Designing a minibinder for a Caulobacter DUF1801 domain-containing protein

The target is a DUF1801 domain-containing protein from Caulobacter.

Target sequence: MVQSRAANVDDFMQEVAPERRPALDQLRTLCLRAFGPESECMAFGMPAYGPPKLPWIAFNSQKQHIAFYVGQTAMEAFSARLADIDHGKGCVRWRRPDKMDFDLIADMLEHVRLRTKQDPA

Starting binder: HMSLKEKKEALKDLLEDRVSTVDEYQFGLASKIREGSKKAKKAYKKDKKKFIKFLKKLKKEIEAIINAN

Co-folded model of the target and the binder:
């Protein structure tokens, strides 16, 4: 899938393959719980949470995987739990939606939430 | 010889394969701006140079498909 031109996350979710949609809905629910609906936007062609130019986190449905972007600081903080999971420097990837670790995702989101509350500007 | 149809499909495949790298750089560069520490500013400059190098390579890959016989 090329970068989405959807104007909001509701429209983005309609573009997602039906097989991935339940997992992405659950991911969205966790993001909304962590950051609130006022933080939800589209940034860089993907659902994001935070200021639209500098979002705190984002996720996307890409050709080979679902990607969850949290930034390098969160990735370093969770390095032990990420050891056996496909990941980059700032993102976690799952090829199969049924393998997504929502407990890890929730803990990473809470880590990021606490940092954004402690650093308001 | 590549037909126009074959060139179109090759360009589509190339861009689909590279979009995850673009997403990662776009988010990663923004994240380093937001963090703003001395370490993050250094990493930003390094990653921006890598992203520009990636874009120059992508330009060459696109040109190779366009110019294929």
């Amino acid at each position: 899938m090329v970068q989405s031109r959807a104007a909001n996350v509701d429209d983005f979710m309609q573009e997602v393959a039906p097989e991935r949609r339940p997992a992405l809905d659950q991911l969205r629910t966790l993001c909304l719980r962590a950051f609130g609906p006022e933080s939800e936007c589209m940034a860089f062609g993907m659902p994001a949470y935070g200021p639209p130019k500098l979002p705190w986190i984002a996720f996307n449905s890409q050709k080979q995987h679902i990607a969850f972007y949290v930034g390098q600081t969160a990735m370093e903080a969770f390095s032990a739990r990420l050891a056996d999971i496909d990941h980059g420097k700032g993102c976690v990837r799952w090829r199969r939606p049924d393998k997504m670790d929502f407990d890890l995702i929730a803990d990473m989101l809470e880590h990021v939430r606490l940092r954004t509350k402690q650093d308001p500007a | 010889h590549m037909s126009l149809k074959e060139k179109k499909e090759a360009l589509k495949d190339l861009l689909e394969d590279r979009v995850s790298t673009v997403d990662e750089y776009q988010f990663g560069l923004a994240s380093k701006i937001r963090e703003g520490s001395k370490k993050a500013k250094k990493a930003y400059k390094k990653d921006k140079k890598k992203f520009i190098k990636f874009l120059k390579k992508l330009k060459k890959e696109i040109e190779a498909i366009i110019n294929a016989n």

All structures and binding effects described here are predicted by computer, not measured in a laboratory.

1. What happens with E24D, which shortens an acidic side chain in the binder's first helix that rests against target Y69? The change is predicted to boost binding. D24 keeps that contact and adds a hydrogen bond to Y69, while binder S20 now meets target Q62. The shorter side chain probably places its carboxylate better for the tyrosine. This mutant becomes the template, the best design so far, on which further changes are made.

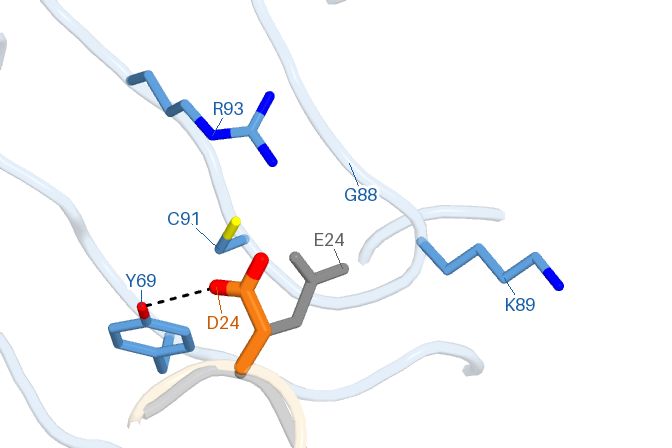
E24D near target Y69, K89 and R93, with the old side chain in gray, the new one in orange and target residues in blue. Here and below, any dashes link polar atoms that lie close in one sampled model; the text goes by what most predictions agree on, which may be fewer bonds.

2. Binder I33 lies against L54 in a target loop, so how does I33K fare? Predicted binding is greatly diminished. K33 still reaches L54, but binder L15 and V19 lose touch with target V2. A charge may be unwelcome beside the greasy leucine, though that does not readily explain the distant losses. The template keeps I33.

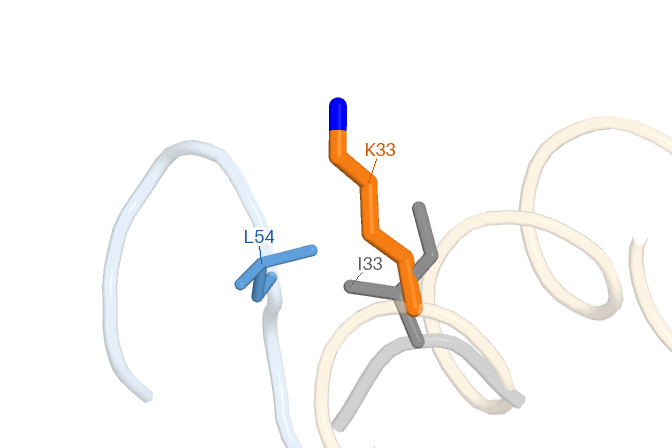
I33K beside target L54.

3. Can leucine stand in for binder F27, whose ring nestles among target P55, W56, I57, A58, Y69 and V70? F27L is predicted to diminish binding severely, and the mutant has no reliable placement on the target. Leucine is hydrophobic too, but it probably lacks the size and flat face needed to fill this site.

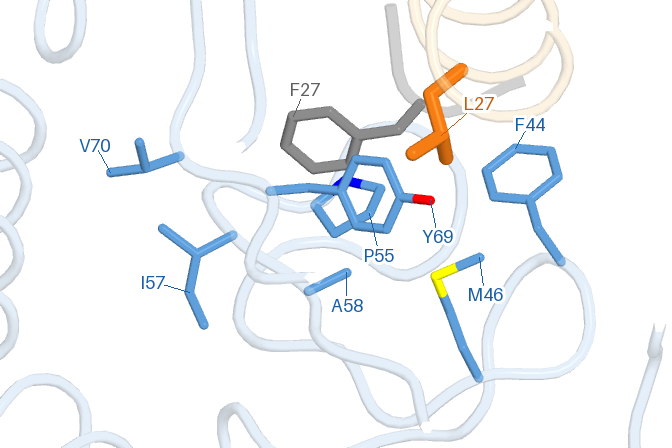
F27L among target P55, I57, A58, Y69 and V70.

4. What if D23R is paired with F27N? Binder D23 hydrogen-bonds to target Q3, N60 and Q62 and touches M46 and Y69, while F27 occupies its hydrophobic site. The pair is predicted to diminish binding drastically, leaving the binder's position uncertain. Arginine may crowd the polar cluster, and asparagine seems a poor substitute for a ring, but their effects cannot be separated.

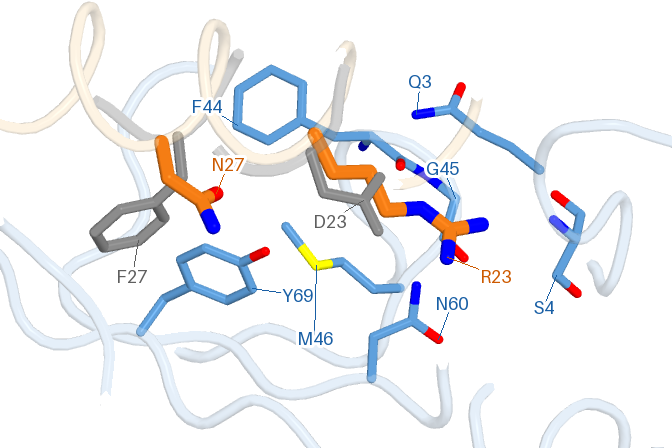
D23R and F27N laid onto the template's pose, near target Q3, F44, M46, N60 and Y69.

5. How about V22I with D23Q? Binder V22 only grazes target Q3, whereas D23 bonds to Q3, N60 and Q62. Together the changes are predicted to boost binding. I22 makes no lasting target contact. Q23 retains the bonds to N60 and Q62 and the contact with M46, and trades the Q3 bond for one to the backbone of target F44. Nearby, binder E16 gains target M1, V19 shifts from V2 to Q3, and L15 and Q26 lose their links to V2 and Q3, respectively. Glutamine's reach and ability to donate hydrogen bonds may help, although neither change is tested alone. Both enter the template.

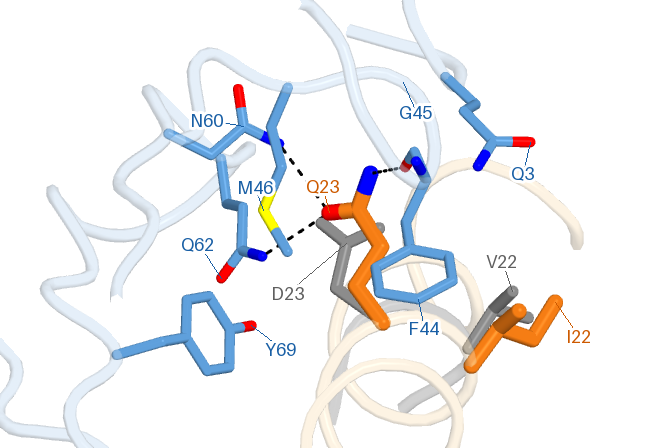
D23Q and V22I with target Q3, F44, M46, N60 and Q62.

6. Since binder Q26 leans on the ring of target F44, what does the more hydrophobic Q26I do? It is predicted to diminish binding sharply, and no dependable complex emerges. A greasy neighbor does not guarantee a home for a greasy residue: the site may need glutamine's slender, flexible shape.

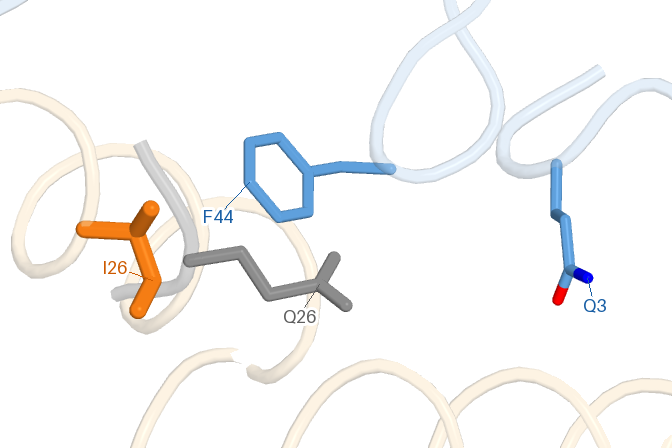
Q26I near target Q3 and F44.

7. Is there room for a hydroxyl, through A30S, where binder A30 meets target F44 and L54? Predicted binding stays about the same. S30 holds both contacts, and binder Q26 regains its hydrogen bond to target Q3. Serine is apparently small enough to fit, but with no clear gain the template keeps alanine.

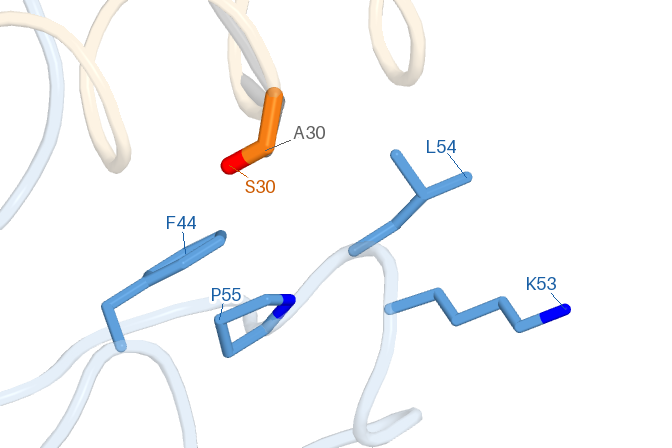
A30S beside target F44 and L54.

8. Binder D24 both touches and hydrogen-bonds to target Y69, so what follows from offering that tyrosine another ring with D24F? The predictions show binding heavily diminished. F24 merely brushes target Y69, K89 and G90. It cannot make the hydrogen bond, and its bulk seems to find no snug fit in return.

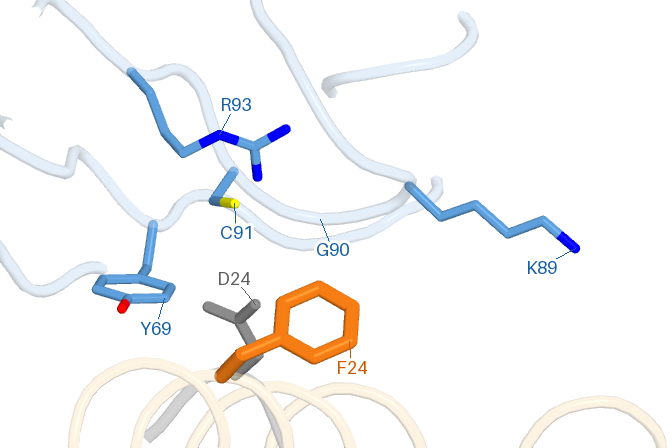
D24F near target Y69, K89, G90 and R93.

9. What comes of combining Q23S and F27Y? Binder Q23 bonds to target N60, Q62 and the F44 backbone, and F27 sits against P55 through A58, Y69 and V70. This mutant is predicted to diminish binding greatly. S23 hardly reaches the old partners. Y27 bonds to the backbone of target W56 and G71 but loses P55 and A58. Serine may be too short, the hydroxyl may displace the ring, or both. New hydrogen bonds evidently need not mean a better design.

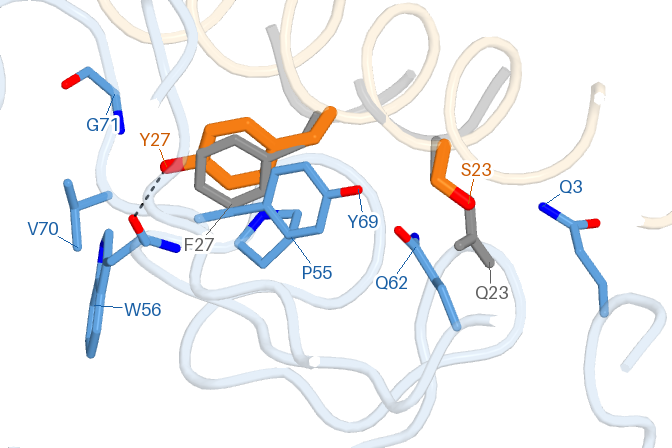
F27Y and Q23S with target P55, W56, Q62, Y69 and G71.

10. Binder E16 rests on target M1 and V2, and D24 bonds to Y69, so where do E16Q and the reversal D24E lead? They are predicted to diminish binding, and neither is kept. Q16 touches target M1 and K63. E24 forms a salt bridge with target R93 but lets go of Y69, and binder S20 loses target Q62. This roughly mirrors the first mutant, suggesting that the longer acid is the cause, though E16Q may contribute.

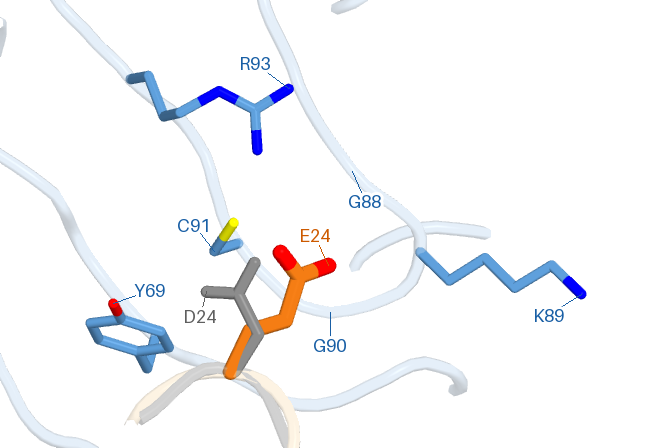
D24E near target Y69, K89 and R93.

11. How much does charge matter at binder E35, which hydrogen-bonds to target T73 and forms a salt bridge with R115? E35Q leaves predicted binding essentially unchanged. Q35 loses both interactions and only skims T73. They may be worth little because water competes well for such polar groups. The template retains E35.

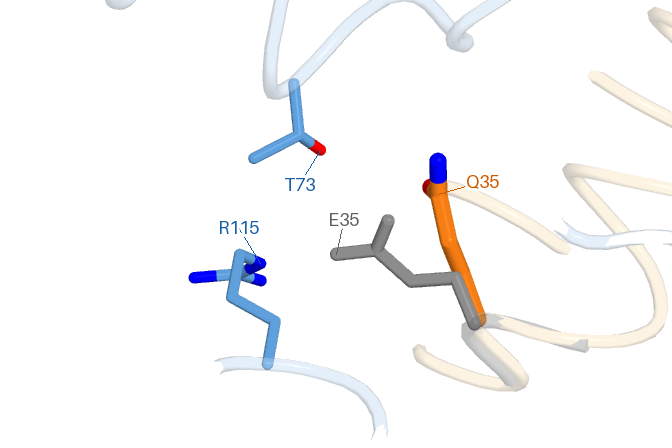
E35Q with target T73 and R115.

12. What does trimming binder E16 with E16A do, given its contacts with target M1 and V2? No real shift in binding is predicted. A16 has only faint contact with target M1, V2 and K63, so this packing against the probably flexible end of the target chain seems dispensable. E16 stays.

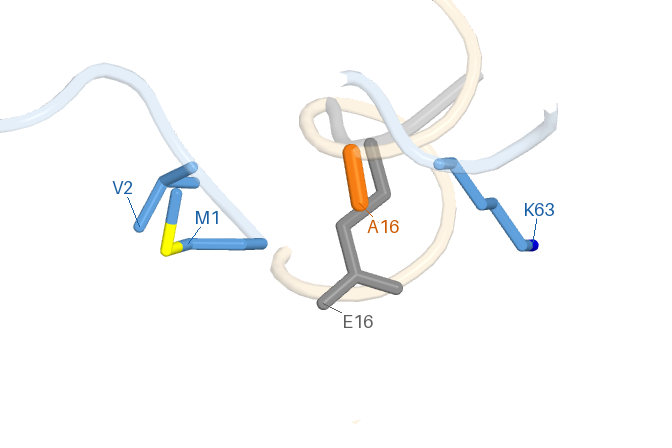
E16A near target M1, V2 and K63.

13. Binder D13 is just within reach of target K63, so does lengthening it with D13E matter? Binding is predicted to hold level. E13 finds no consistent partner on the target, which suggests that this position lies outside the working interface. The change is not adopted.

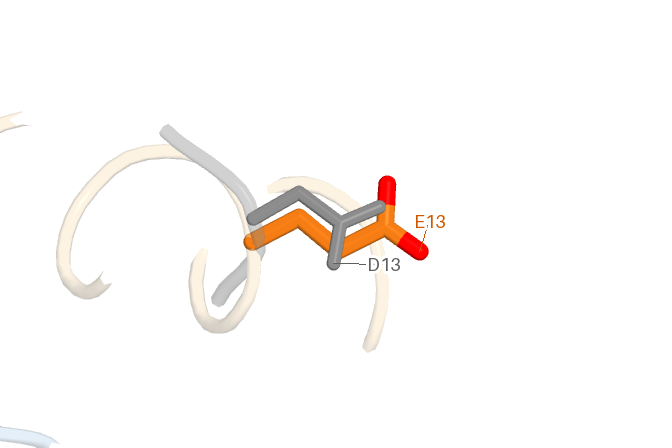
D13E, with no target residue close enough to be drawn.

14. What happens when F27L returns alongside E35H? Binder F27 fills the site by target W56 and Y69, and E35 engages T73 and R115. Binding is predicted to be severely diminished, with no trustworthy arrangement of the two proteins. F27L alone did the same to an earlier template, so losing the ring is probably explanation enough, and little can be learned about histidine.

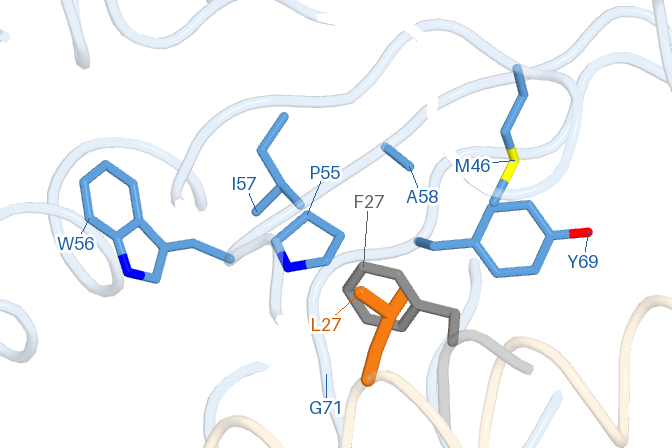
F27L among target P55, W56, I57, A58 and Y69.

15. Can methionine, of similar length, replace binder Q23, which touches target M46 and bonds to N60, Q62 and the F44 backbone? Q23M is predicted to diminish binding steeply, and the model cannot place the binder with confidence. Methionine could in principle pack against M46, but it cannot reproduce the amide's hydrogen bonds, which appear to be what counts.

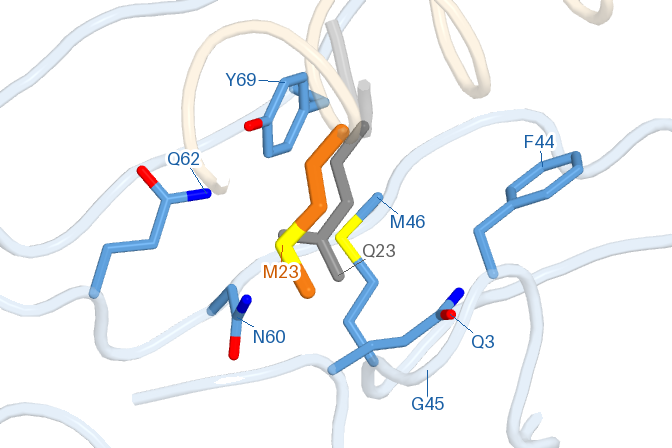
Q23M with target F44, M46, N60 and Q62.

16. What about enlarging two small binder residues with S20N and A30Y, where S20 touches target Q62 and A30 touches F44 and L54? The prediction is for greatly diminished binding, without a well-defined complex. Tyrosine may be too bulky for a space that accepts alanine and serine, but S20N could share the responsibility.

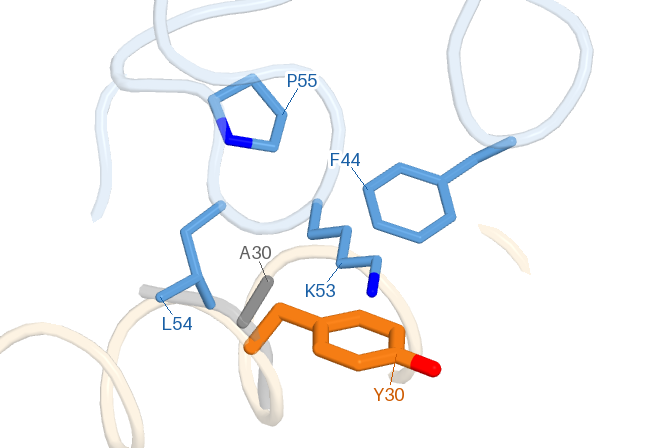
A30Y near target F44, K53, L54 and P55.

17. How does I33T affect the meeting of binder I33 with target L54? It is predicted to make little difference to binding. T33 still sits against the leucine. Threonine is branched like isoleucine and uncharged, so the trouble with lysine was probably its charge or length rather than polarity as such. The template keeps isoleucine.

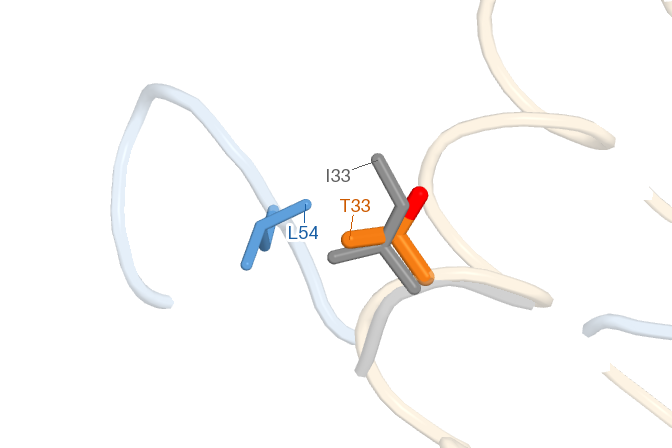
I33T beside target L54.

18. What does a ring do at binder Q26, the neighbor of target F44, when the change is Q26H? Predicted binding is sharply diminished. H26 still lies against F44, so the contacts do not explain the drop. Taken with Q26I, it suggests that stiffer side chains fit poorly here.

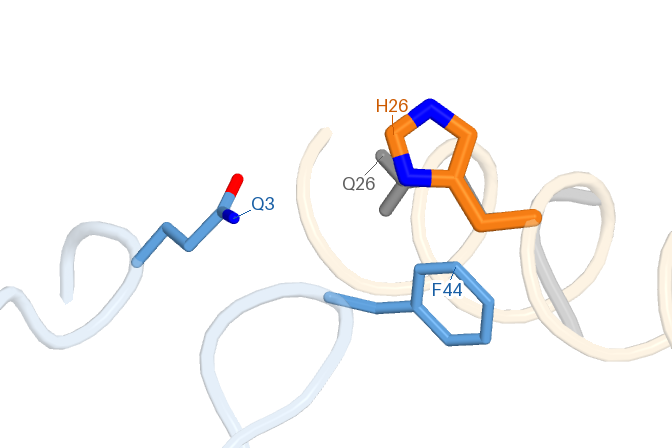
Q26H near target Q3 and F44.

19. Binder K32 only just touches target Q72, and binder L58, in the second helix, has no regular target contact, so what do K32Y and L58F bring? The pair is predicted to boost binding, and both are kept. Y32 lies against Q72 and hydrogen-bonds to it, and binder D47 gains a salt bridge with target K89. F58 stays clear of the target. The tyrosine may usefully widen the interface, while F58 could adjust packing within the binder, but neither is tested alone.

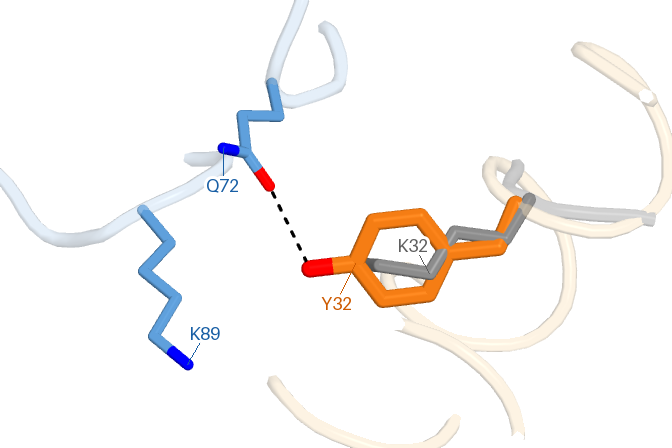
K32Y with target Q72 and K89.

This mutant is the best design overall. It carries V22I, D23Q, E24D, K32Y and L58F, has a confidently modelled interface, and is predicted to bind far better than the starting binder.

Final binder: HMSLKEKKEALKDLLEDRVSTIQDYQFGLASYIREGSKKAKKAYKKDKKKFIKFLKKFKKEIEAIINAN

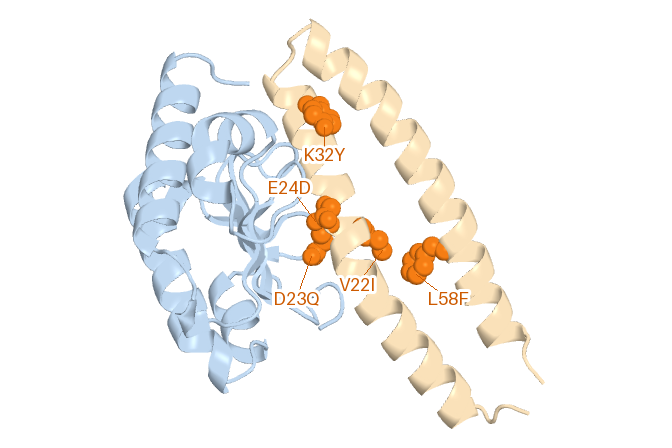
The final complex, with the target in pale blue, the binder in pale orange and side chains that differ from the start as orange spheres.

What, then, does this target want from a binder? The predictions favor a helix anchored by binder positions 23, 24, 26 and 27. They favor phenylalanine at 27 for the site formed by target P55 through A58, Y69 and V70, and glutamine at 23 for hydrogen bonds to target N60, Q62 and the F44 backbone. Aspartate is preferred at 24, where it bonds to target Y69 and, in the final design, also pairs with R93. Glutamine is preferred at 26, against target F44.

Around this core, the predictions favor a small residue at binder position 30 and an uncharged, branched one at 33, both beside target L54. Tyrosine at 32, facing target Q72, looks helpful, though it is seen only with F58. Binder positions 13, 16 and 35 tolerate the single changes tried. The predictions argue against leucine at 27, methionine at 23, phenylalanine at 24, isoleucine or histidine at 26, lysine at 33 and probably a bulky ring at 30.